Engineer: The target is a CARD domain-containing protein from Patella caerulea, possibly just one domain of it: MQKQSSERIPDEHMAILQPHHDYMLDKIDPEPIVHSMFSKEIFSLDDKEQVLKADNRRNKMVIFLKLLYRSGSNAYPVFYEALENSGYVEMIKLFDDQDKQNRTSEPTFDLK

The starting antibody Fv, numbered sequentially along each chain, is: VH: QVQLQESGPGLVAPSQSLSITCTVSGFSLTRYRVNWVRQPPGKGLEWLGMIRFLGTTSYNSALKSRLSISKDNSKSQVFLKMNSLHTDDTARYYCARQRAFRIDYWGQGTTLTVSS VL: DIVLTQSPASLSASVGETVTITCRASGNINNLLAWYQQKQGKSPQLLVYSASTLADGVPSRFSGSGSGTQYSLKINSLQPEDFGSYYCQHQNSLSGTFGGGTKLEIK

Computed backbone of the complex, before any changes:
């Protein structure tokens, strides 16, 4: 199964991910995550093998993020759940805080 | 503005099935998970289950055989079904929006009475 | 599955007192614990999440603390509007289990 070469991650999702690009490179082990991306059909078998073939964790994550950013509208939700299942609690907090910041036009009732 | 509103049958006989609809507004069901929670009269909160971004579910293990949660993203609706009702299922049923590791918005709840 | 044990089940206190409610988890929950207030006849409302982070708009007289398996909610200088029920919850991607609740009554 090949990924959709003409489809990229939605701007809304990229706006959550991009500010944390360097953090993800430094902190995440993509190996357990990439299996979930493949089983949920976000990554092709070739994509998974390309990630796993890289020499170290950081280089695997470089390839992983490159693939993630061009993997369509379900890429972010599947990635989010894979991170949760792998125990990346701080990453999830960063994403949720970023999404809140990005949605500054939403009404809030924080008086009192 | 974020709102969740439950709508259900009110009164159901034992052994029958419950269907409750949660209608949400102000957010997308593709971006937030929704939980179901019930509260028997005078008792505490009991978590029933959740539905995630892409429609996968988790359930309270004690109730799993009787529960089904589903959603329709285009209608902004989440559905709770519970089979084989007992009088012990009498409770107020809430739907609630999950944000990361907490519930940040609750519906008003709808009361189900299971009585012959 | 994680079980949360809240204590006390009920508590009487006067306006102006300081109270503490505890929540004990059956296993390490890594600070993934939230506290909710429920006033009579109303839906619950979030007070604290991640063990110690106050939700937006919650008065600073509320504070959460704890780690591992032991967690507490403290209410300094009780106000009339603080009476009601309080619940702890462990929420993750698989479940959202609640403690048994603590009813805080006016003395």
């Amino acid at each position: 199964m090949q990924k959709q070469s003409s489809e990229r991650i939605p701007d809304e999702h990229m706006a959550i991910l991009q500010p944390h690009h360097d953090y993800m490179l430094d902190k995440i082990d993509p190996e357990p995550i990439v299996h979930s991306m493949f089983s949920k059909e976000i990554f092709s078998l070739d994509d998974k093998e390309q990630v796993l073939k890289a020499d170290n964790r950081r280089n695997k994550m470089v390839i992983f993020l490159k693939l993630l950013y061009r993997s369509g509208s379900n890429a972010y939700p599947v990635f989010y759940e894979a991170l949760e299942n792998s125990g990346y609690v701080e990453m999830i907090k960063l994403f949720d805080d970023q999404d809140k910041q990005n949605r500054t036009s939403e009404p809030t009732f924080d008086l009192k | 503005q974020v709102q969740l509103q439950e709508s259900g049958p009110g009164l159901v006989a034992p052994s029958q099935s419950l269907s409750i609809t949660c209608t949400v507004s102000g957010f997308s069901l593709t971006r937030y998970r929704v939980n179901w929670v019930r509260q028997p009269p005078g008792k505490g909160l009991e978590w029933l289950g959740m539905i995630r971004f892409l429609g996968t579910t988790s359930y309270n293990s004690a109730l799993k055989s009787r529960l089904s949660i589903s959603k329709d993203n285009s209608k902004s609706q989440v559905f709770l079904k519970m089979n084989s009702l007992h009088t012990d299922d009498t409770a107020r049923y809430y739907c609630a929006r999950q944000r990361a590791f907490r519930i940040d918005y609750w519906g008003q709840g709808t009361t189900l009475t299971v009585s012959s | 599955d994680i079980v949360l044990t809240q204590s006390p089940a009920s508590l009487s206190a006067s306006v102006g007192e300081t109270v503490t409610i505890t929540c004990r988890a059956s296993g390490n929950i890594n600070n993934l614990l939230a506290w909710y207030q429920q006033k009579q006849g109303k839906s619950p409302q979030l007070l604290v999440y991640s063990a110690s982070t106050l939700a937006d708009g919650v008065p600073s007289r509320f504070s959460g603390s704890g780690s591992g398996t032991q967690y507490s909610l403290k209410i300094n200088s009780l106000q009339p509007e603080d009476f009601g029920s309080y619940y702890c919850q462990h929420q993750n991607s698989l479940s959202g289990t609640f403690g048994g609740g603590t009813k805080l009554e006016i003395k």

Analyst: All structures here are computed models, and the binding outcomes are predictions drawn from them, not measurements.

Engineer: What happens with heavy R33S, in CDR-H1?

Analyst: It is predicted to weaken binding greatly. Heavy Arg33 forms a salt bridge with target Glu84, whereas the serine candidate has no reliable docking position. Serine is short and uncharged, so it probably removes an anchor.

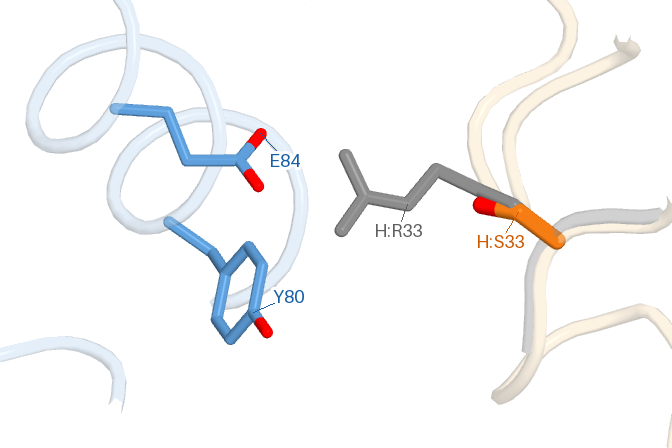
Heavy R33S laid onto the earlier pose near target Tyr80 and Glu84, with the old side chain gray, the new one orange and target residues blue. Only one of the repeated predictions is pictured each time, with dashes for its possible hydrogen bonds; only those that persist from model to model count as bonds in the text.

Engineer: And light N31G, in CDR-L1?

Analyst: Predicted binding strengthens greatly, and this candidate becomes the reference. Neither asparagine nor glycine keeps a consistent hold on the target, so contacts don't explain it. Glycine may allow the loop a more suitable backbone shape.

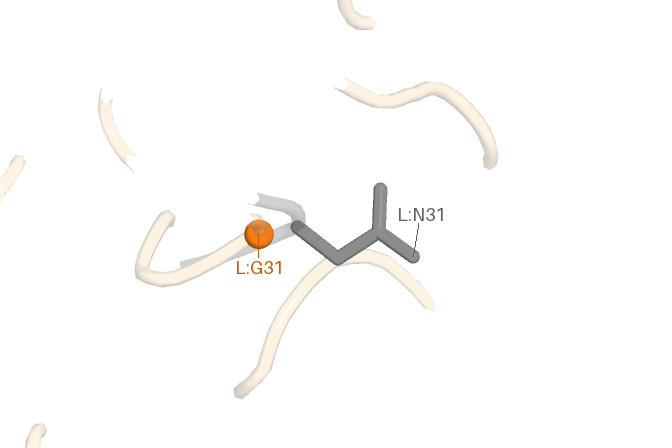
Light N31G, with no target residue close enough to draw.

Engineer: How does heavy L54I, in CDR-H2, compare with that reference?

Analyst: It is predicted to weaken binding sharply. Heavy Leu54 rests against target Asn74 and Pro77, but with isoleucine the model finds no dependable pose. Isoleucine is similarly hydrophobic yet branches nearer the backbone, which suggests that shape matters here.

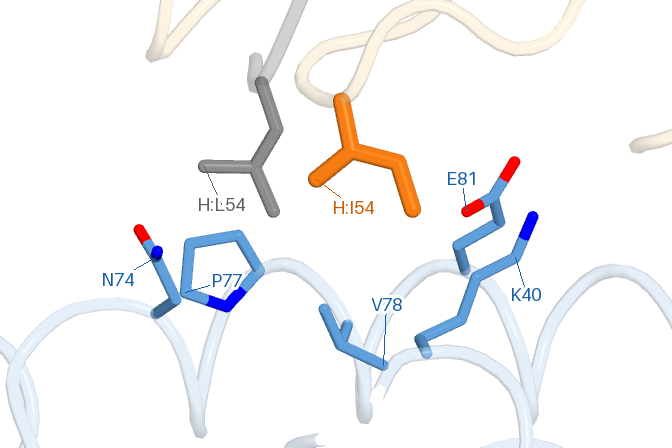
Heavy L54I with target Lys40, Asn74, Pro77, Val78 and Glu81.

Engineer: What about light D56E, in CDR-L2?

Analyst: The prediction is weaker binding. Light Asp56 pairs with target Lys100, which glutamate only grazes. The heavy Phe53 backbone gains a hydrogen bond to target Glu81, but heavy Arg31 stops packing against target Glu12 and Arg103. The extra carbon may misplace the charge.

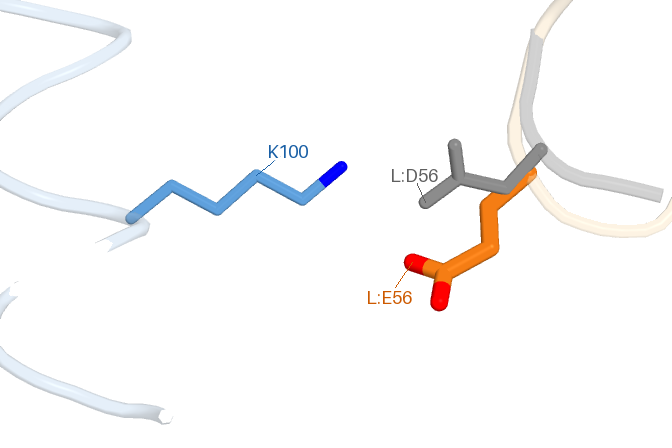
Light D56E with target Lys100.

Engineer: Suppose heavy R33H comes together with heavy F101Y, in CDR-H3?

Analyst: The pair is predicted to weaken binding. Heavy His33 packs and hydrogen-bonds with target Glu84, replacing the salt bridge. Heavy Phe101 lies against target Glu84, Val89 and Ile92; tyrosine adds a hydrogen bond to the Glu84 backbone but loses Ile92. Hydrogen bonds may be poor substitutes for charge pairing and hydrophobic contact, though neither change can be blamed alone.

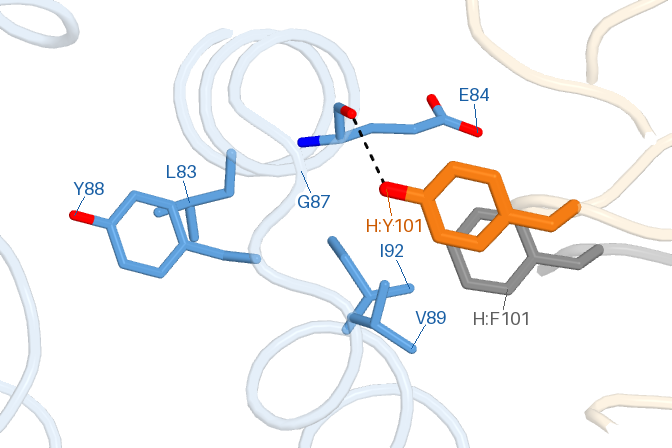
Heavy F101Y with target residues including Glu84, Val89 and Ile92.

Engineer: What does heavy L54S do?

Analyst: A large loss of binding is predicted. Serine gives up leucine's contacts with target Asn74 and Pro77, the pose moves, and heavy Phe53 comes away from target Tyr80. Taken with the isoleucine result, this suggests the site needs both leucine's bulk and its shape.

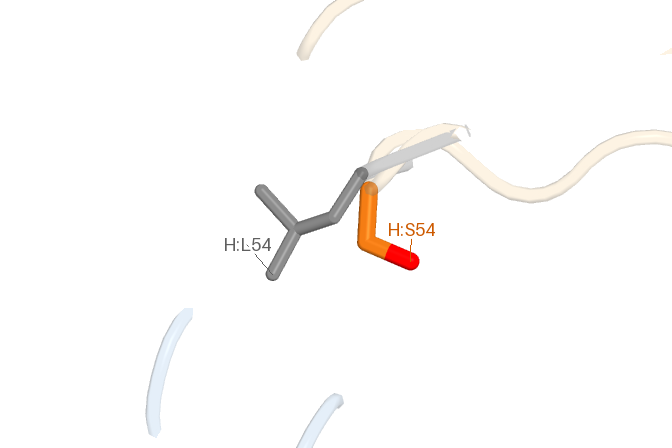
Heavy L54S, with the old binder laid onto the new pose and no target residue close enough to draw.

Engineer: How does heavy Y32E, in CDR-H1, fare?

Analyst: Modelled binding weakens greatly. Heavy Tyr32 only brushes target Asp99 and Arg103, and glutamate puts a negative charge beside that aspartate. Heavy Arg99 and Ala100 also lose their grip on target Asp96, including the arginine's salt bridge. Repulsion plausibly unsettles this acidic patch.

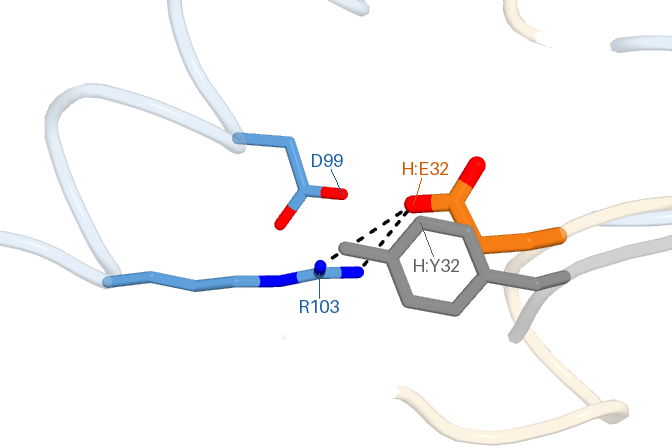
Heavy Y32E with target Asp99 and Arg103.

Engineer: And heavy Y32F?

Analyst: This is predicted to strengthen binding, so it joins light N31G in the reference. Where tyrosine made glancing contact, phenylalanine packs against target Arg103. Dropping the hydroxyl may let the ring settle closer, without bringing a charge near target Asp99.

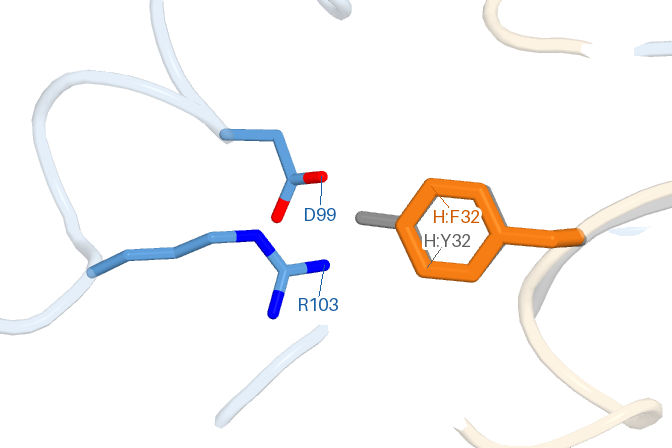
Heavy Y32F with target Asp99 and Arg103.

Engineer: What comes of heavy R102Y, in CDR-H3?

Analyst: Binding is expected to weaken. Heavy Arg102 forms a salt bridge with target Asp96, despite lying near the positive target Lys100. Tyrosine hydrogen-bonds to both, and contacts rearrange elsewhere, with light Ser93 losing its hydrogen bond to target Asn85. The salt bridge seems worth more than relief from the repulsion.

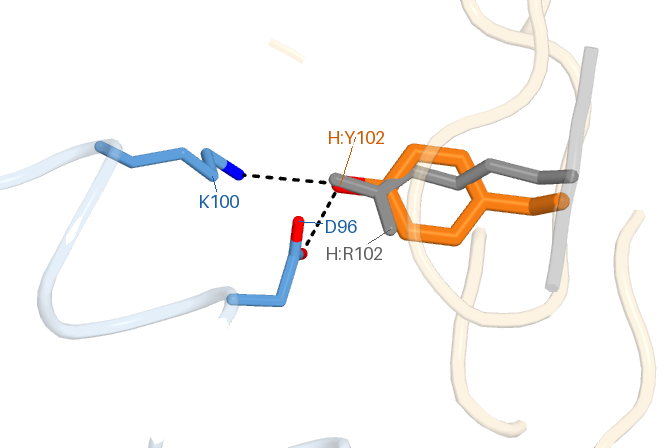
Heavy R102Y with target Asp96 and Lys100.

Engineer: What about heavy R33M?

Analyst: It is predicted to weaken binding substantially. Methionine leans on target Tyr80 instead of pairing with target Glu84, and the antibody shifts. Length alone appears insufficient: serine, histidine and methionine all lack arginine's dependable positive charge.

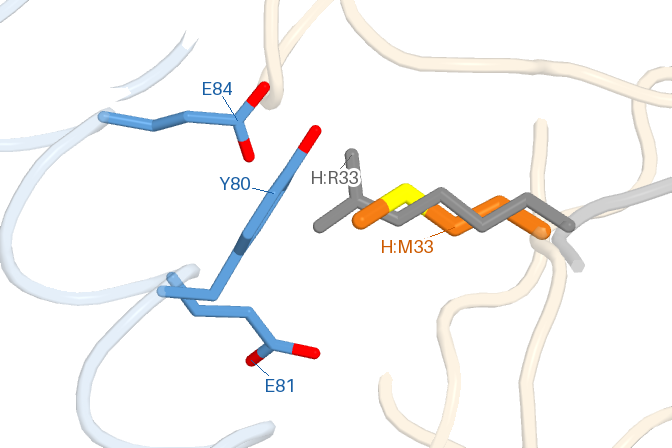
Heavy R33M with target Tyr80, Glu81 and Glu84.

Engineer: And heavy F32Y combined with heavy R102W?

Analyst: Together they give much weaker predicted binding. The restored heavy Tyr32 hydrogen-bonds to target Arg103 in place of phenylalanine's packing. Heavy Trp102 lies against target Lys93 in a shifted pose, and target Asp96 loses its salt bridges to both heavy positions 99 and 102. That loss probably matters, but the candidate also undoes a favorable change, so tryptophan's share is uncertain.

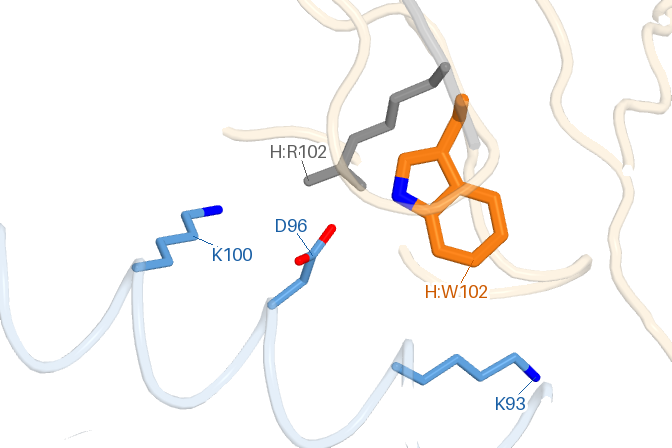
Heavy R102W with target Lys93, Asp96 and Lys100.

Engineer: How about light N92Y, in CDR-L3?

Analyst: Here the models predict a large weakening. Neither residue touches the target consistently, yet the pose changes: light Ser93 stops packing against target Glu84, and heavy Leu54 trades target Asn74 for Val78. The bulky ring may act indirectly, but its own contacts offer no explanation.

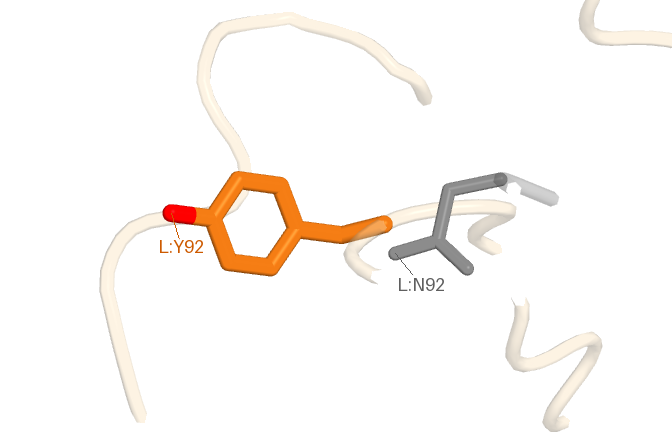
Light N92Y, with the old binder laid onto the new pose and no target residue close enough to draw.

Engineer: What does the neighboring change, light S93G, do?

Analyst: Predicted binding is essentially unchanged, and the reference stays. Light Ser93 packs against target Glu84 and hydrogen-bonds to target Asn85, while glycine only skims Glu84. Those serine contacts appear dispensable.

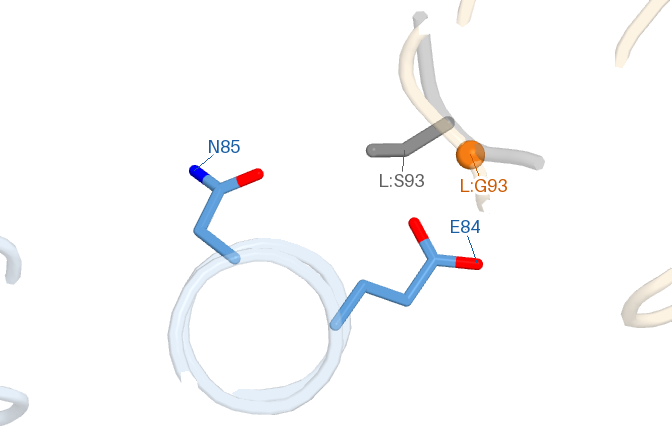
Light S93G with target Glu84 and Asn85.

Engineer: And light S93G together with light N30Q, in CDR-L1?

Analyst: This candidate is predicted to strengthen binding, and both changes enter the reference. Light Asn30 has no lasting target contact, whereas the longer glutamine just reaches target Val89. Glycine again gives up serine's contacts, and the pose shifts. Since light S93G alone is neutral, the gain likely involves glutamine, by itself or in combination, though so faint a contact hardly explains it.

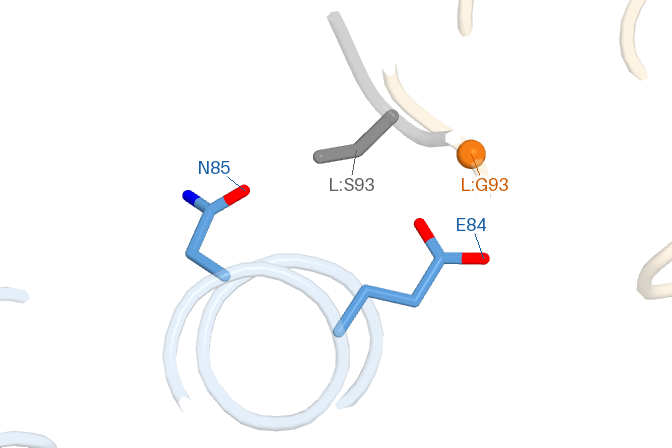
Light S93G with target Glu84 and Asn85.

Engineer: On that reference, what about heavy R102Y with light N92Y?

Analyst: They are predicted to weaken binding. Heavy Tyr102 again swaps the salt bridge with target Asp96 for hydrogen bonds to Asp96 and Lys100. Light Asn92 grazes target Glu84, while its replacement packs against target Val89, and heavy Phe101 loses Glu84. Each change was unfavorable alone on the previous reference, and the new contacts apparently don't compensate.

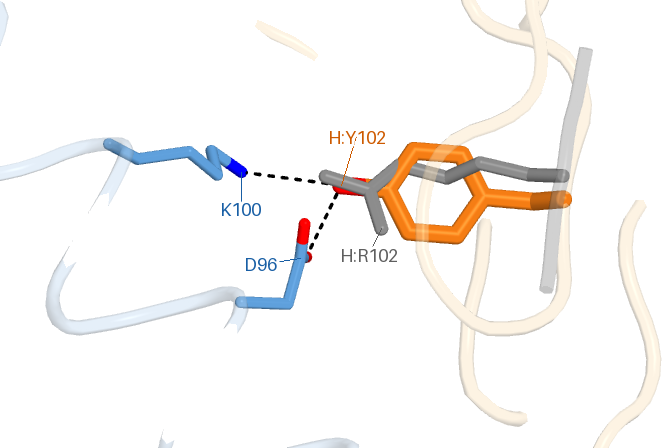
Heavy R102Y with target Asp96 and Lys100.

Engineer: Which design comes out best overall?

Analyst: The one carrying heavy Y32F and light N30Q, N31G and S93G. It has a confidently modelled interface and is predicted to bind much more strongly than the start: VH: QVQLQESGPGLVAPSQSLSITCTVSGFSLTRFRVNWVRQPPGKGLEWLGMIRFLGTTSYNSALKSRLSISKDNSKSQVFLKMNSLHTDDTARYYCARQRAFRIDYWGQGTTLTVSS VL: DIVLTQSPASLSASVGETVTITCRASGNIQGLLAWYQQKQGKSPQLLVYSASTLADGVPSRFSGSGSGTQYSLKINSLQPEDFGSYYCQHQNGLSGTFGGGTKLEIK

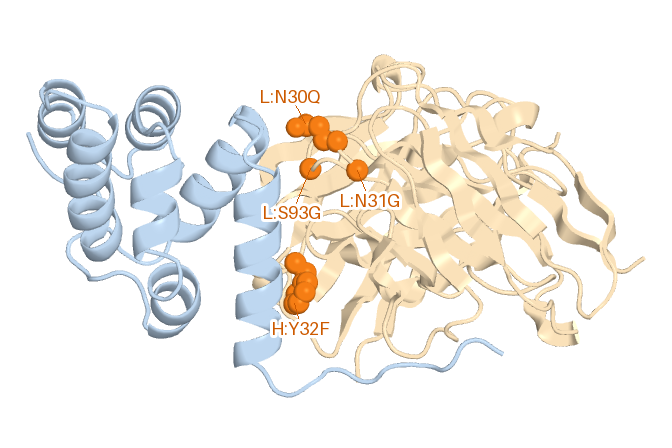
The whole final complex, with the target pale blue, the binder pale orange and side chains that differ from the start as orange spheres.

Engineer: So what does this target want from a binder?

Analyst: The predictions favor arginines facing its acidic, helical surface. Heavy Arg33 pairs with target Glu84 and heavy Arg102 with target Asp96, and every candidate replacing either fares worse. Heavy Arg31 also pairs with target Glu12, and heavy Arg99 with target Asp96 and Asp99, though neither is varied.

Alongside those charges, they favor well-fitted hydrophobic side chains: heavy Leu54 against target Asn74 and Pro77, and phenylalanine at heavy 32, near target Arg103. Heavy Phe53 covers target Pro77, Tyr80 and Glu81, while heavy Phe101 and light Leu32 meet target Val89, though their individual contributions are untested. In the light chain, the predictions favor glycine at 31, aspartate at 56, and Gln30 together with Gly93.

They disfavor a negative charge beside target Asp99, tyrosine at light 92, a smaller or differently branched residue at heavy 54, and trading salt bridges for neutral contacts.